# Reading a minibinder interface on a DNA repair methyltransferase

The target, methylated-DNA--[protein]-cysteine S-methyltransferase from Pseudomonadota: MISWISTSDRIINSEQGFTAIIPGPHCKLGIQSDDSRILGIEFLSPEEQDISPKNGMAEEAVVQITRWLNDPEWDISLPLIEMGTVFQRKIWRALLEIKPGQPKTYGEVAREIGSGARAVGNACRANPYPVIVPCHRIIAANGLGGFAGERRGMRLDTKRWLLAHEGYKANK

The starting design, a helical minibinder of 63 residues: SEEERLKRIKSFGMPEVVMRAYLKVWDKLPKKERNFILKMYKKYKGKLSKELREIFEEKAKLN

Folding the sequences together gives this model.
């Protein structure tokens, strides 16, 4: 179960360093946290050095994310700082409703939200908690589609891995 | 399946960091998860520091 923790200052989170860096599929996963909340997850170069978790929150995050990477049926239950615009939050909450192995298209989510596919894609790129908030579960109608977060975003091979991990065969 | 999980760990695995995190929560893990981690340990123990191997073997045997 994901717990959203309200804050009025999301900019501070972008200035903090990682409290853990662990191996992930075709990447490293950077975890930002304070003592009680997750502040961000980032995909990093597979060349990044691992960082042992620096606090108890980071330790718990490493355990839950790693167990999910080993067993996709296990839910992640971590306290996240609530970020983003009202629209972004609406999209990110809709992502959490998408079941593993049952990805939706950008168009399907757009219709459910009353928006356009491009706006949905932009919100996916702004997701501060990839893996936990499963933006990889939105795909294009004819394939995996472009992935959000080009600045520190999920590589296509990482997205393919995550979908396959959840039992989805991406033929396109 | 357990074999598919081991294959996925192999593709990106870094057992030192992951094993240290599992050690810290070892007593809270279900038996099935402990058994999986033991299999992972046997597969990757050669890549772990001597310190971690000694700690894990003591902890995993429950004394």
């Amino acid at each position: 179960m994901i717990s959203w923790i309200s804050t009025s200052d999301r900019i501070i989170n972008s200035e903090q360093g990682f409290t853990a860096i662990i191996p992930g599929p075709h990447c490293k996963l950077g975890i930002q946290s304070d003592d009680s909340r997750i502040l961000g997850i980032e995909f990093l170069s597979p060349e990044e050095q691992d960082i042992s978790p620096k606090n108890g929150m980071a330790e718990e995050a490493v355990v839950q994310i790693t167990r999910w990477l080993n067993d996709p049926e296990w839910d992640i239950s971590l306290p996240l700082i609530e970020m983003g615009t009202v629209f972004q939050r609406k999209i990110w909450r809709a992502l959490l409703e998408i079941k593993p192995g049952q990805p939706k298209t950008y168009g399907e989510v757009a219709r459910e939200i009353g928006s356009g596919a491009r706006a949905v894609g932009n919100a996916c790129r702004a997701n501060p908690y990839p893996v936990i908030v499963p933006c990889h579960r939105i795909i294009a109608a004819n394939g995996l589609g472009g992935f959000a977060g080009e600045r520190r975003g999920m590589r296509l091979d990482t997205k393919r891995w995550l979908l396959a991990h959840e039992g989805y065969k991406a033929n396109k | 399946s357990e074999e598919e999980r081991l294959k996925r760990i192999k593709s990106f695995g870094m057992p030192e960091v992951v094993m240290r995190a599992y050690l810290k929560v070892w007593d809270k893990l279900p038996k099935k998860e402990r058994n999986f981690i033991l299999k992972m340990y046997k597969k990757y123990k050669g890549k772990l520091s001597k310190e971690l191997r000694e700690i894990f073997e003591e902890k995993a045997k429950l004394n």

The site centers on a target helix bearing Glu59, Val62, Val63, Thr66, Arg67, Leu69 and Asn70. Around it, the target presents a strand leading through Pro23 toward Pro25, loops at Asp50 and Asp71, and another helix carrying Trp161 and His165. The binder meets this surface with its first three helices.

All structures and binding outcomes here are computed predictions, and none has been measured in an experiment. Each mutant is built on the working design, meaning the best one so far, and compared with it.

## Binder helix 2 and the central target helix

Binder Ala21 rests on target Val62, and binder Tyr22 lies against target Thr66 and Arg67. Are Ala21Asn and Tyr22Glu tolerated together? No, predicted affinity falls, and the mutant has no reliable placement on the target. Trading a methyl group and an aromatic ring for strongly polar groups probably spoils the packing, though the two effects cannot be separated here.

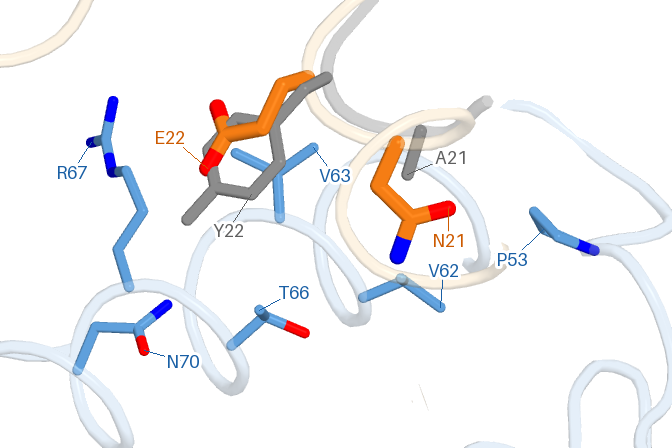
Ala21Asn and Tyr22Glu are overlaid on the earlier pose, with old side chains in gray, new ones in orange and target residues, including Val62, Thr66 and Arg67, in blue. Here and below, any dashes link polar atoms that lie close in one sampled model; only those that persist from model to model count as bonds in the text.

Binder Lys24 lies against target Glu59 and forms a salt bridge with it. If Lys24Glu is introduced, does binding drop? Yes, it is predicted to drop, and the bound arrangement becomes uncertain. The likely cause is that an attractive pair of charges gives way to two carboxylates that repel each other.

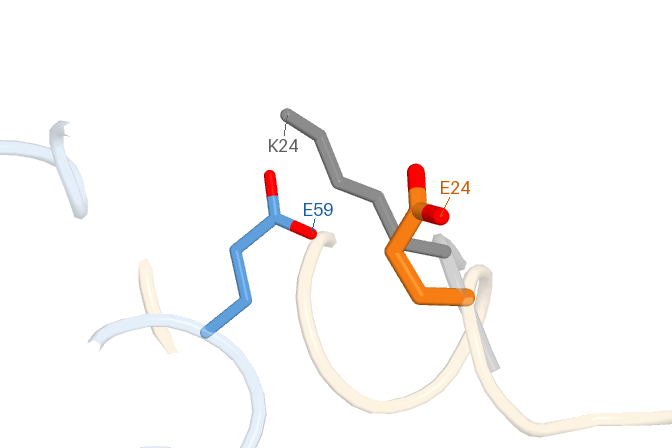
Lys24Glu is shown beside target Glu59.

Does Ala21Gly, which removes the methyl group touching target Val62, make the binder stick better? No, modelled binding gets worse, with no dependable pose. Glycine offers no side chain to pack and tends to destabilize helices, and either effect could contribute.

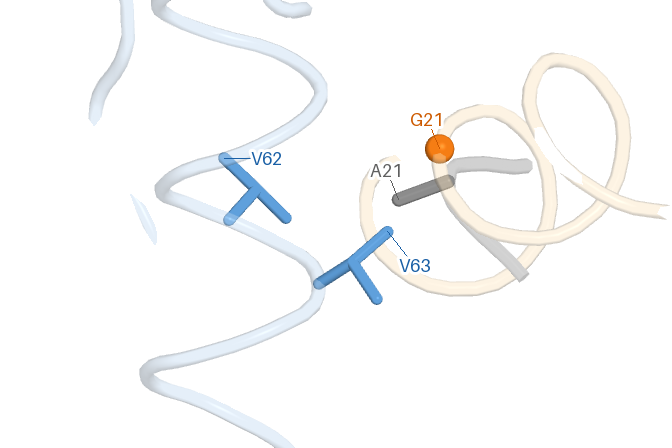
Ala21Gly is shown with target Val62 and Val63.

## The end of binder helix 1

Binder Met14 makes no lasting contact with the target. What's the verdict on Met14Asp? It is unfavorable, with weaker predicted binding and no clear docking position. No lost contact explains this, although the methionine may help support the binder's own fold.

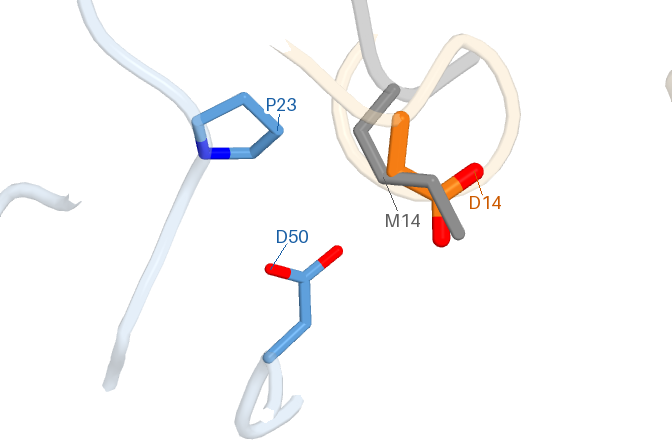
Met14Asp is overlaid on the earlier pose near target Pro23 and Asp50.

Next door, binder Gly13 also lacks a steady partner on the target. Should Gly13Asp be avoided? Yes, computed binding drops, and the mutant cannot be placed with confidence. The contacts offer no explanation, but a charged group may be hard to accommodate in this stretch of helix.

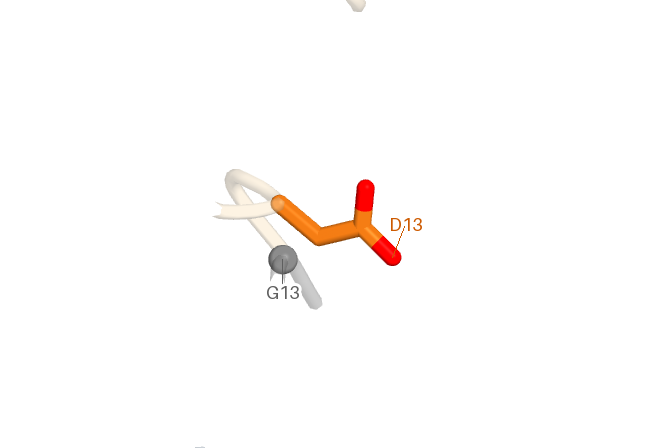
Gly13Asp is shown with no target residue close enough to draw.

Binder Phe12 nestles among target Pro23, Gly24, Pro25, Leu69 and Trp161. Is Phe12Asn tolerated without loss of affinity? No, affinity is predicted to decline, and no convincing complex emerges. Prolines, leucine and tryptophan make a natural setting for an aromatic ring, and a small polar amide probably covers them poorly. The starting sequence remains the working design.

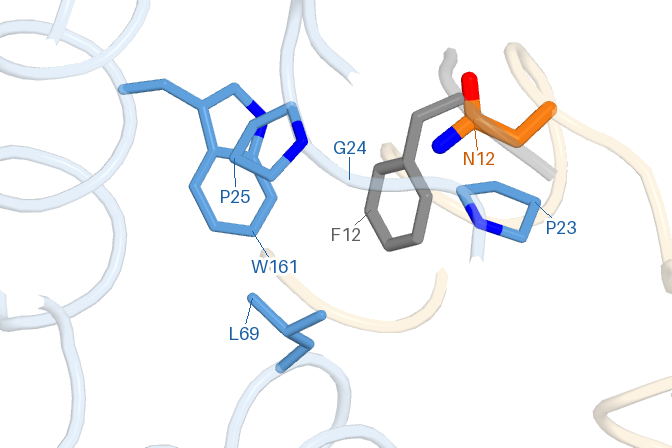
Phe12Asn is overlaid on the earlier pose among target Pro23, Gly24, Pro25, Leu69 and Trp161.

## Across the binder's three contact helices

Binder Ile9 leans on target Asn70, while binder Ala21 touches target Val62. Suppose Ile9Ala and Ala21Val are introduced together: does binding drop? No, it is predicted to rise greatly, and this mutant becomes the working design.

Binder Val21 reaches target Pro53 and Glu59 as well as Val62, while binder Ala9 only grazes target Leu69 and Asn70. In helix 3, binder Phe36 adds contacts with target Arg67 and Asp71, and binder Glu33 meets target Trp74, although binder Arg5 and Arg8 give up some contacts. Valine may fill space that alanine leaves empty, and the smaller residue at position 9 may let the binder settle differently. Neither change can take the credit alone.

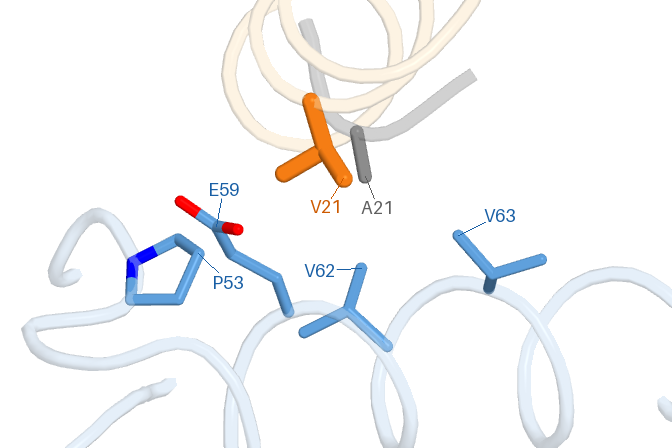
Ala21Val is shown with target Pro53, Glu59, Val62 and Val63.

Binder Val25 just brushes target Glu59 and Val63. Does Val25His give a better grip? No, predicted binding is worse. The histidine forms a hydrogen bond to target Glu59, but the surrounding packing rearranges: despite some new contacts, binder Val21 loses target Val62 and binder Phe36 loses target Asn70. The hydrogen bond apparently does not repay the cost of fitting in a larger, more polar side chain.

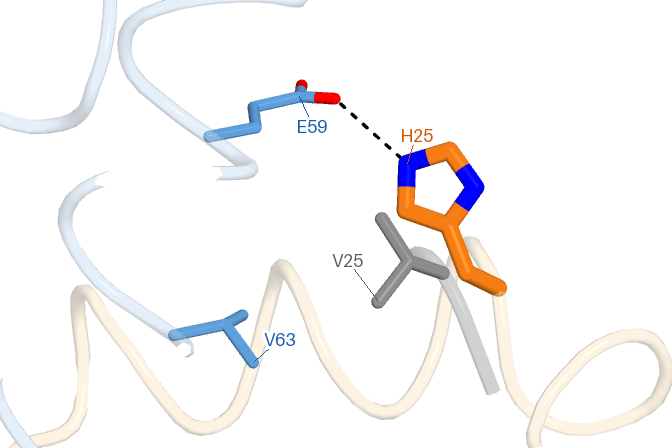
Val25His is shown with target Glu59 and Val63.

Binder Phe12 now sits on target Pro23, Gly24, Pro25 and Trp161, and binder Phe36 spans target Arg67, Asn70, Asp71 and Trp74. What's the verdict on Phe12Trp with Phe36Leu? It is strongly unfavorable, with much weaker modelled binding.

The new tryptophan touches target Pro23, Leu69 and Trp161 but leaves Gly24 and Pro25, and the leucine scarcely reaches target Asn70. Losing the broad ring at position 36 is a plausible cause, though a poorer fit at position 12 may share the blame.

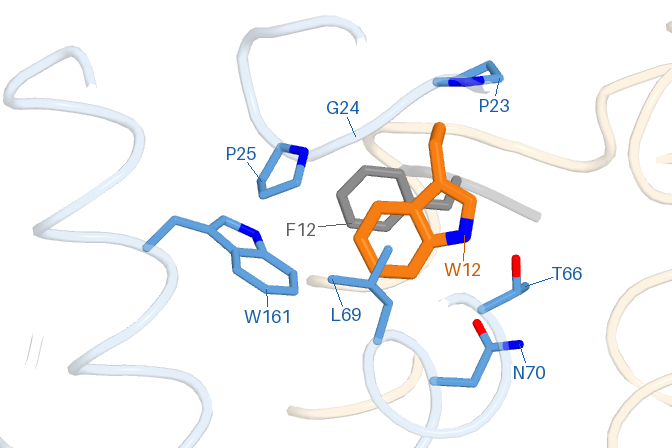
Phe12Trp is shown among target residues including Pro23, Pro25, Leu69 and Trp161.

Binder Ala9 lightly touches target Leu69 and Asn70, and binder Phe36 still covers target Arg67, Asn70, Asp71 and Trp74. Should the pairing of Ala9Ile and Phe36Tyr be avoided? Yes, predicted binding drops sharply.

The restored isoleucine contacts target Asn70 and Trp161, but the tyrosine only skims target Asp71 and Trp74. Its hydroxyl may keep the ring from seating, or the bulk at position 9 may undo the earlier fit. This pair cannot tell us which.

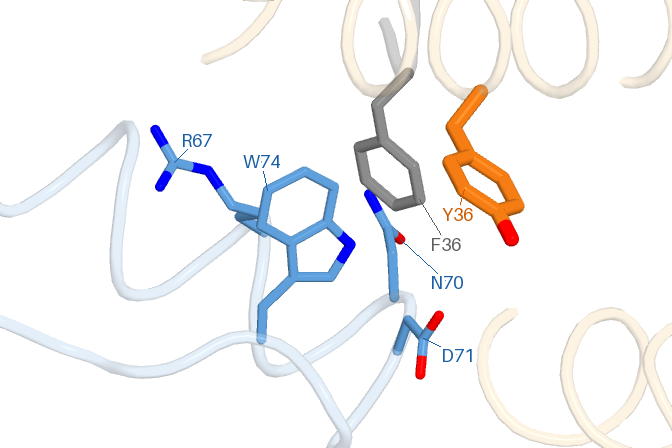
Phe36Tyr is shown with target Arg67, Asn70, Asp71 and Trp74.

Binder Val21 fits against target Pro53, Glu59 and Val62, and binder Lys24 pairs with that same glutamate. Are Val21Tyr and Lys24His tolerated? No, computed affinity falls a long way, and no trustworthy pose remains. Tyrosine may be too large for the space, and a mostly uncharged histidine is a poor substitute in a salt bridge. Either change or both could be responsible.

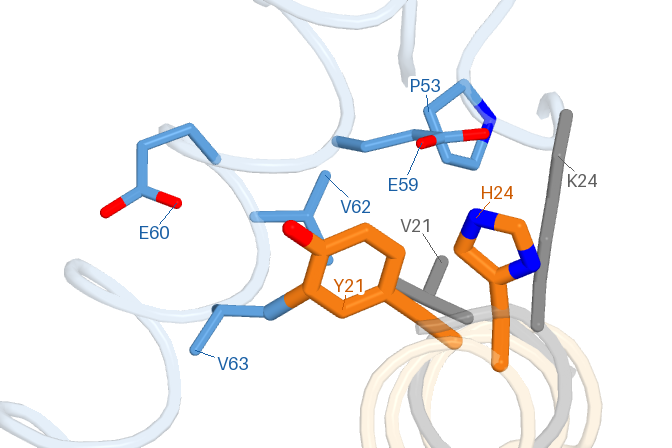
Val21Tyr and Lys24His are shown with target Pro53, Glu59, Glu60, Val62 and Val63.

## The target's strand and flanking loops

Binder Val17 lies against Ile22 on the target's strand and Asp50 and Ser52 in a nearby target loop. If Val17Ile is introduced, does binding drop? No, it is predicted to rise, and the change joins Ile9Ala and Ala21Val in the working design.

Isoleucine keeps those partners and also reaches target Pro23, so its extra carbon probably extends the nonpolar packing. Elsewhere, binder Lys10 picks up target Trp161 and His165, and the backbones of binder Phe12 and target Leu69 form a hydrogen bond. Binder Lys32 and Phe36 both lose touch with target Trp74.

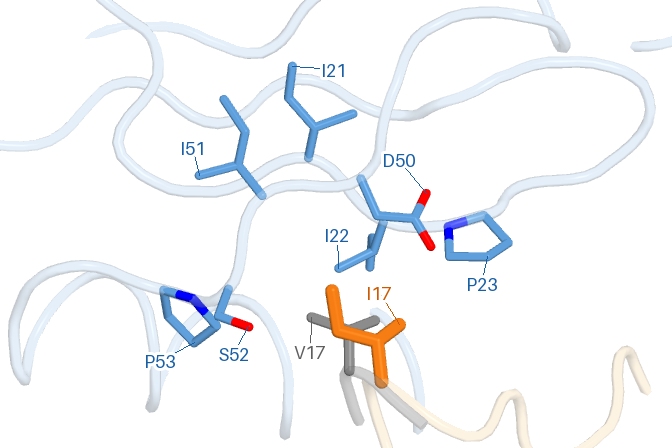
Val17Ile is shown with target residues including Ile22, Pro23, Asp50 and Ser52.

Binder Lys32 now has no consistent target contact. Does Lys32Glu make the binder stick better? No, predicted binding stays roughly where it is, and the change is not kept. The glutamate makes only glancing contact with target Arg67 and Trp74, probably too little for its charge to matter.

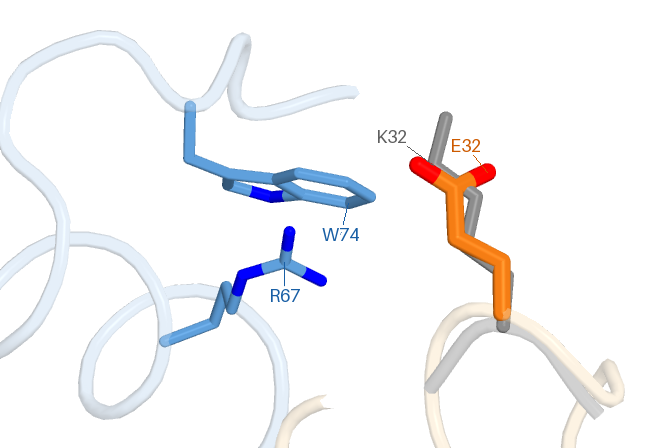
Lys32Glu is shown with target Arg67 and Trp74.

## Along the central helix and behind the interface

Binder Tyr22 rests on target Val63 in the working design. What's the verdict on Tyr22Asp? It is very unfavorable, with far weaker predicted binding and no well-defined pose. A short, charged side chain presumably cannot replace a ring against this nonpolar spot. That reading also fits the earlier mutant containing Tyr22Glu.

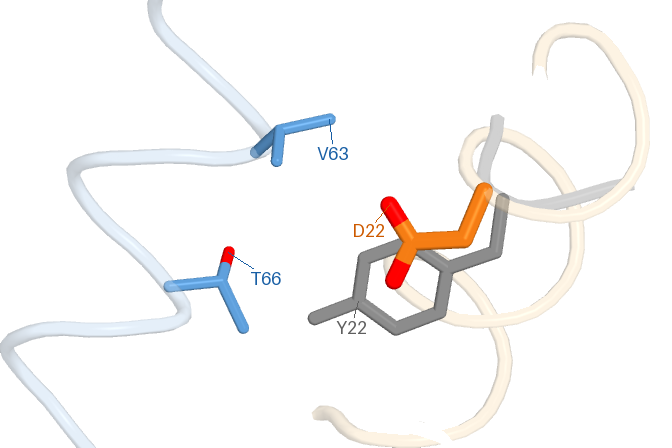
Tyr22Asp is overlaid on the earlier pose beside target Val63 and Thr66.

Binder Phe56, in helix 4, has no regular contact with the target. Should Phe56Tyr be avoided? Yes, binding is expected to drop. The tyrosine finds no steady partner either, yet binder Lys10 loses target Trp161, binder Phe36 loses target Asp71, and the backbone hydrogen bond at binder Phe12 disappears. The effect looks indirect, perhaps because the hydroxyl disturbs how the binder's helices fit together.

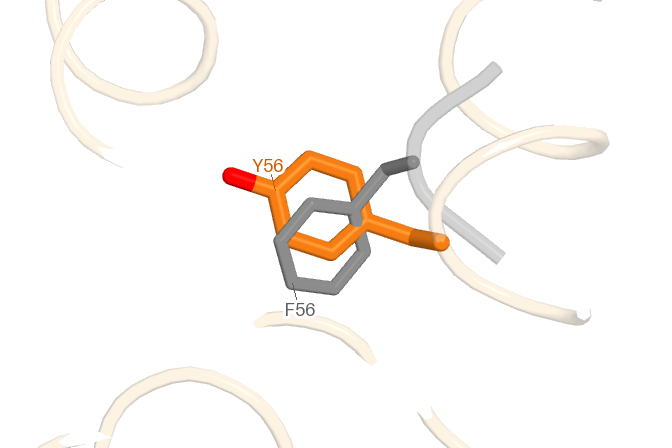
Phe56Tyr is shown with no target residue near enough to draw.

Binder Phe36 lies across target Arg67, Asn70 and Asp71. Is Phe36Arg tolerated without loss of affinity? No, the predicted loss is large. Of those partners, the new arginine keeps only target Arg67, bringing two positive charges together, and contacts elsewhere on the binder fall away. Repulsion probably adds to the loss of ring packing, which also dwindles in the leucine and tyrosine mutants.

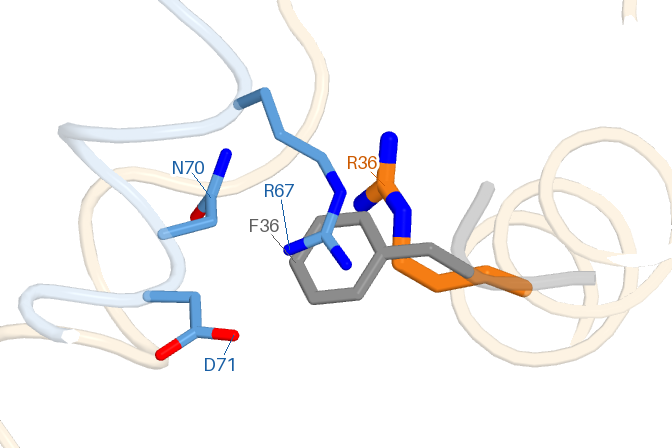
Phe36Arg is shown with target Arg67, Asn70 and Asp71.

Binder Gly13 now makes a backbone hydrogen bond to target Asn70. Suppose Gly13Leu is introduced: does binding drop? No, it is predicted to rise, and the change is carried forward.

The leucine settles against target Thr66 and Asn70, and the pose shifts. Binder Arg5 gains hydrogen bonds and packing with target Asn70, while binder Lys10 lets go of target Trp161 and His165 and binder Phe12 loses its backbone bond to target Leu69. Leucine probably covers surface that glycine leaves bare, without the charge that aspartate brings to this position in the starting design.

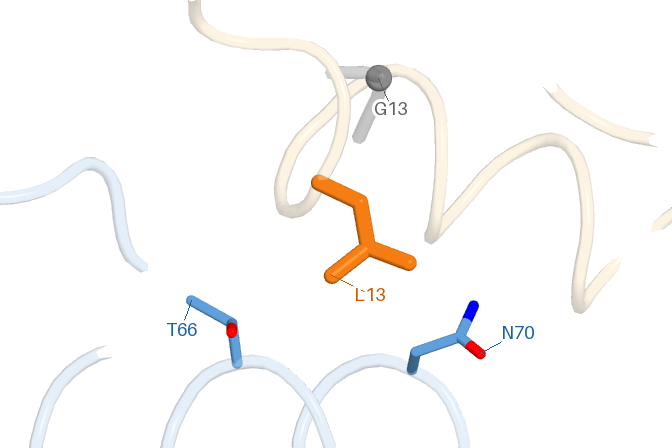
Gly13Leu is shown with target Thr66 and Asn70, with the old binder overlaid on the new pose.

## The whole interface

The best design overall carries Ile9Ala, Gly13Leu, Val17Ile and Ala21Val, and is predicted to bind far better than the starting design.

Its sequence: SEEERLKRAKSFLMPEIVMRVYLKVWDKLPKKERNFILKMYKKYKGKLSKELREIFEEKAKLN

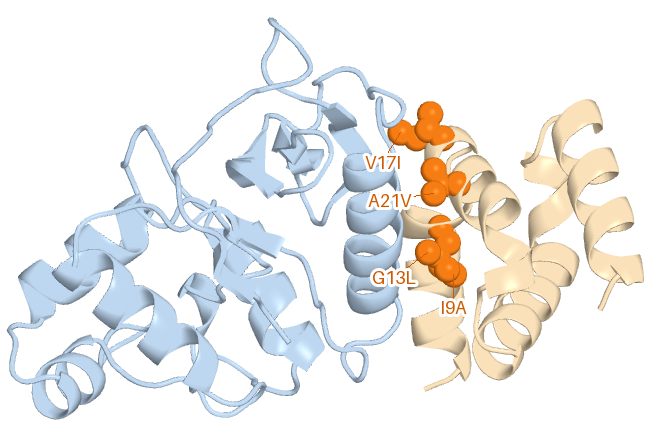
The final complex has the target in pale blue and the binder in pale orange, with side chains that differ from the start as orange spheres.

What does this target want from a binder? The predictions favor medium-sized nonpolar side chains fitted along its surface: leucine at binder position 13 against target Thr66 and Asn70, isoleucine at 17 against target Ile22, Asp50 and Ser52, and valine at 21 against target Pro53 and Glu59. The valine's predicted benefit is seen only together with alanine at binder position 9.

They also favor keeping the interface's aromatic rings. Binder Phe12 occupies the patch around target Pro23, Pro25, Leu69 and Trp161. Binder Tyr22 covers target Val63 and forms hydrogen bonds along that helix, and binder Phe36 rests on target Asn70. Complementary charges surround this packing, with binder Lys24 pairing with target Glu59. Salt bridges also link binder Glu33 to target Arg67 and binder Arg5 to target Asp71, though no mutant tests those two directly.

The predictions argue against acidic residues at binder positions 13, 14, 22 and 24, asparagine at 12, glycine at 21, histidine at 25 and arginine at 36. Tryptophan at 12, asparagine or tyrosine at 21, histidine at 24, and leucine or tyrosine at 36 are suspect, but appear only in paired changes. Even binder Phe56, with no steady target contact, is best left alone. Overall, the predictions favor modest additions of nonpolar bulk that leave the aromatic rings and the salt bridge to target Glu59 in place.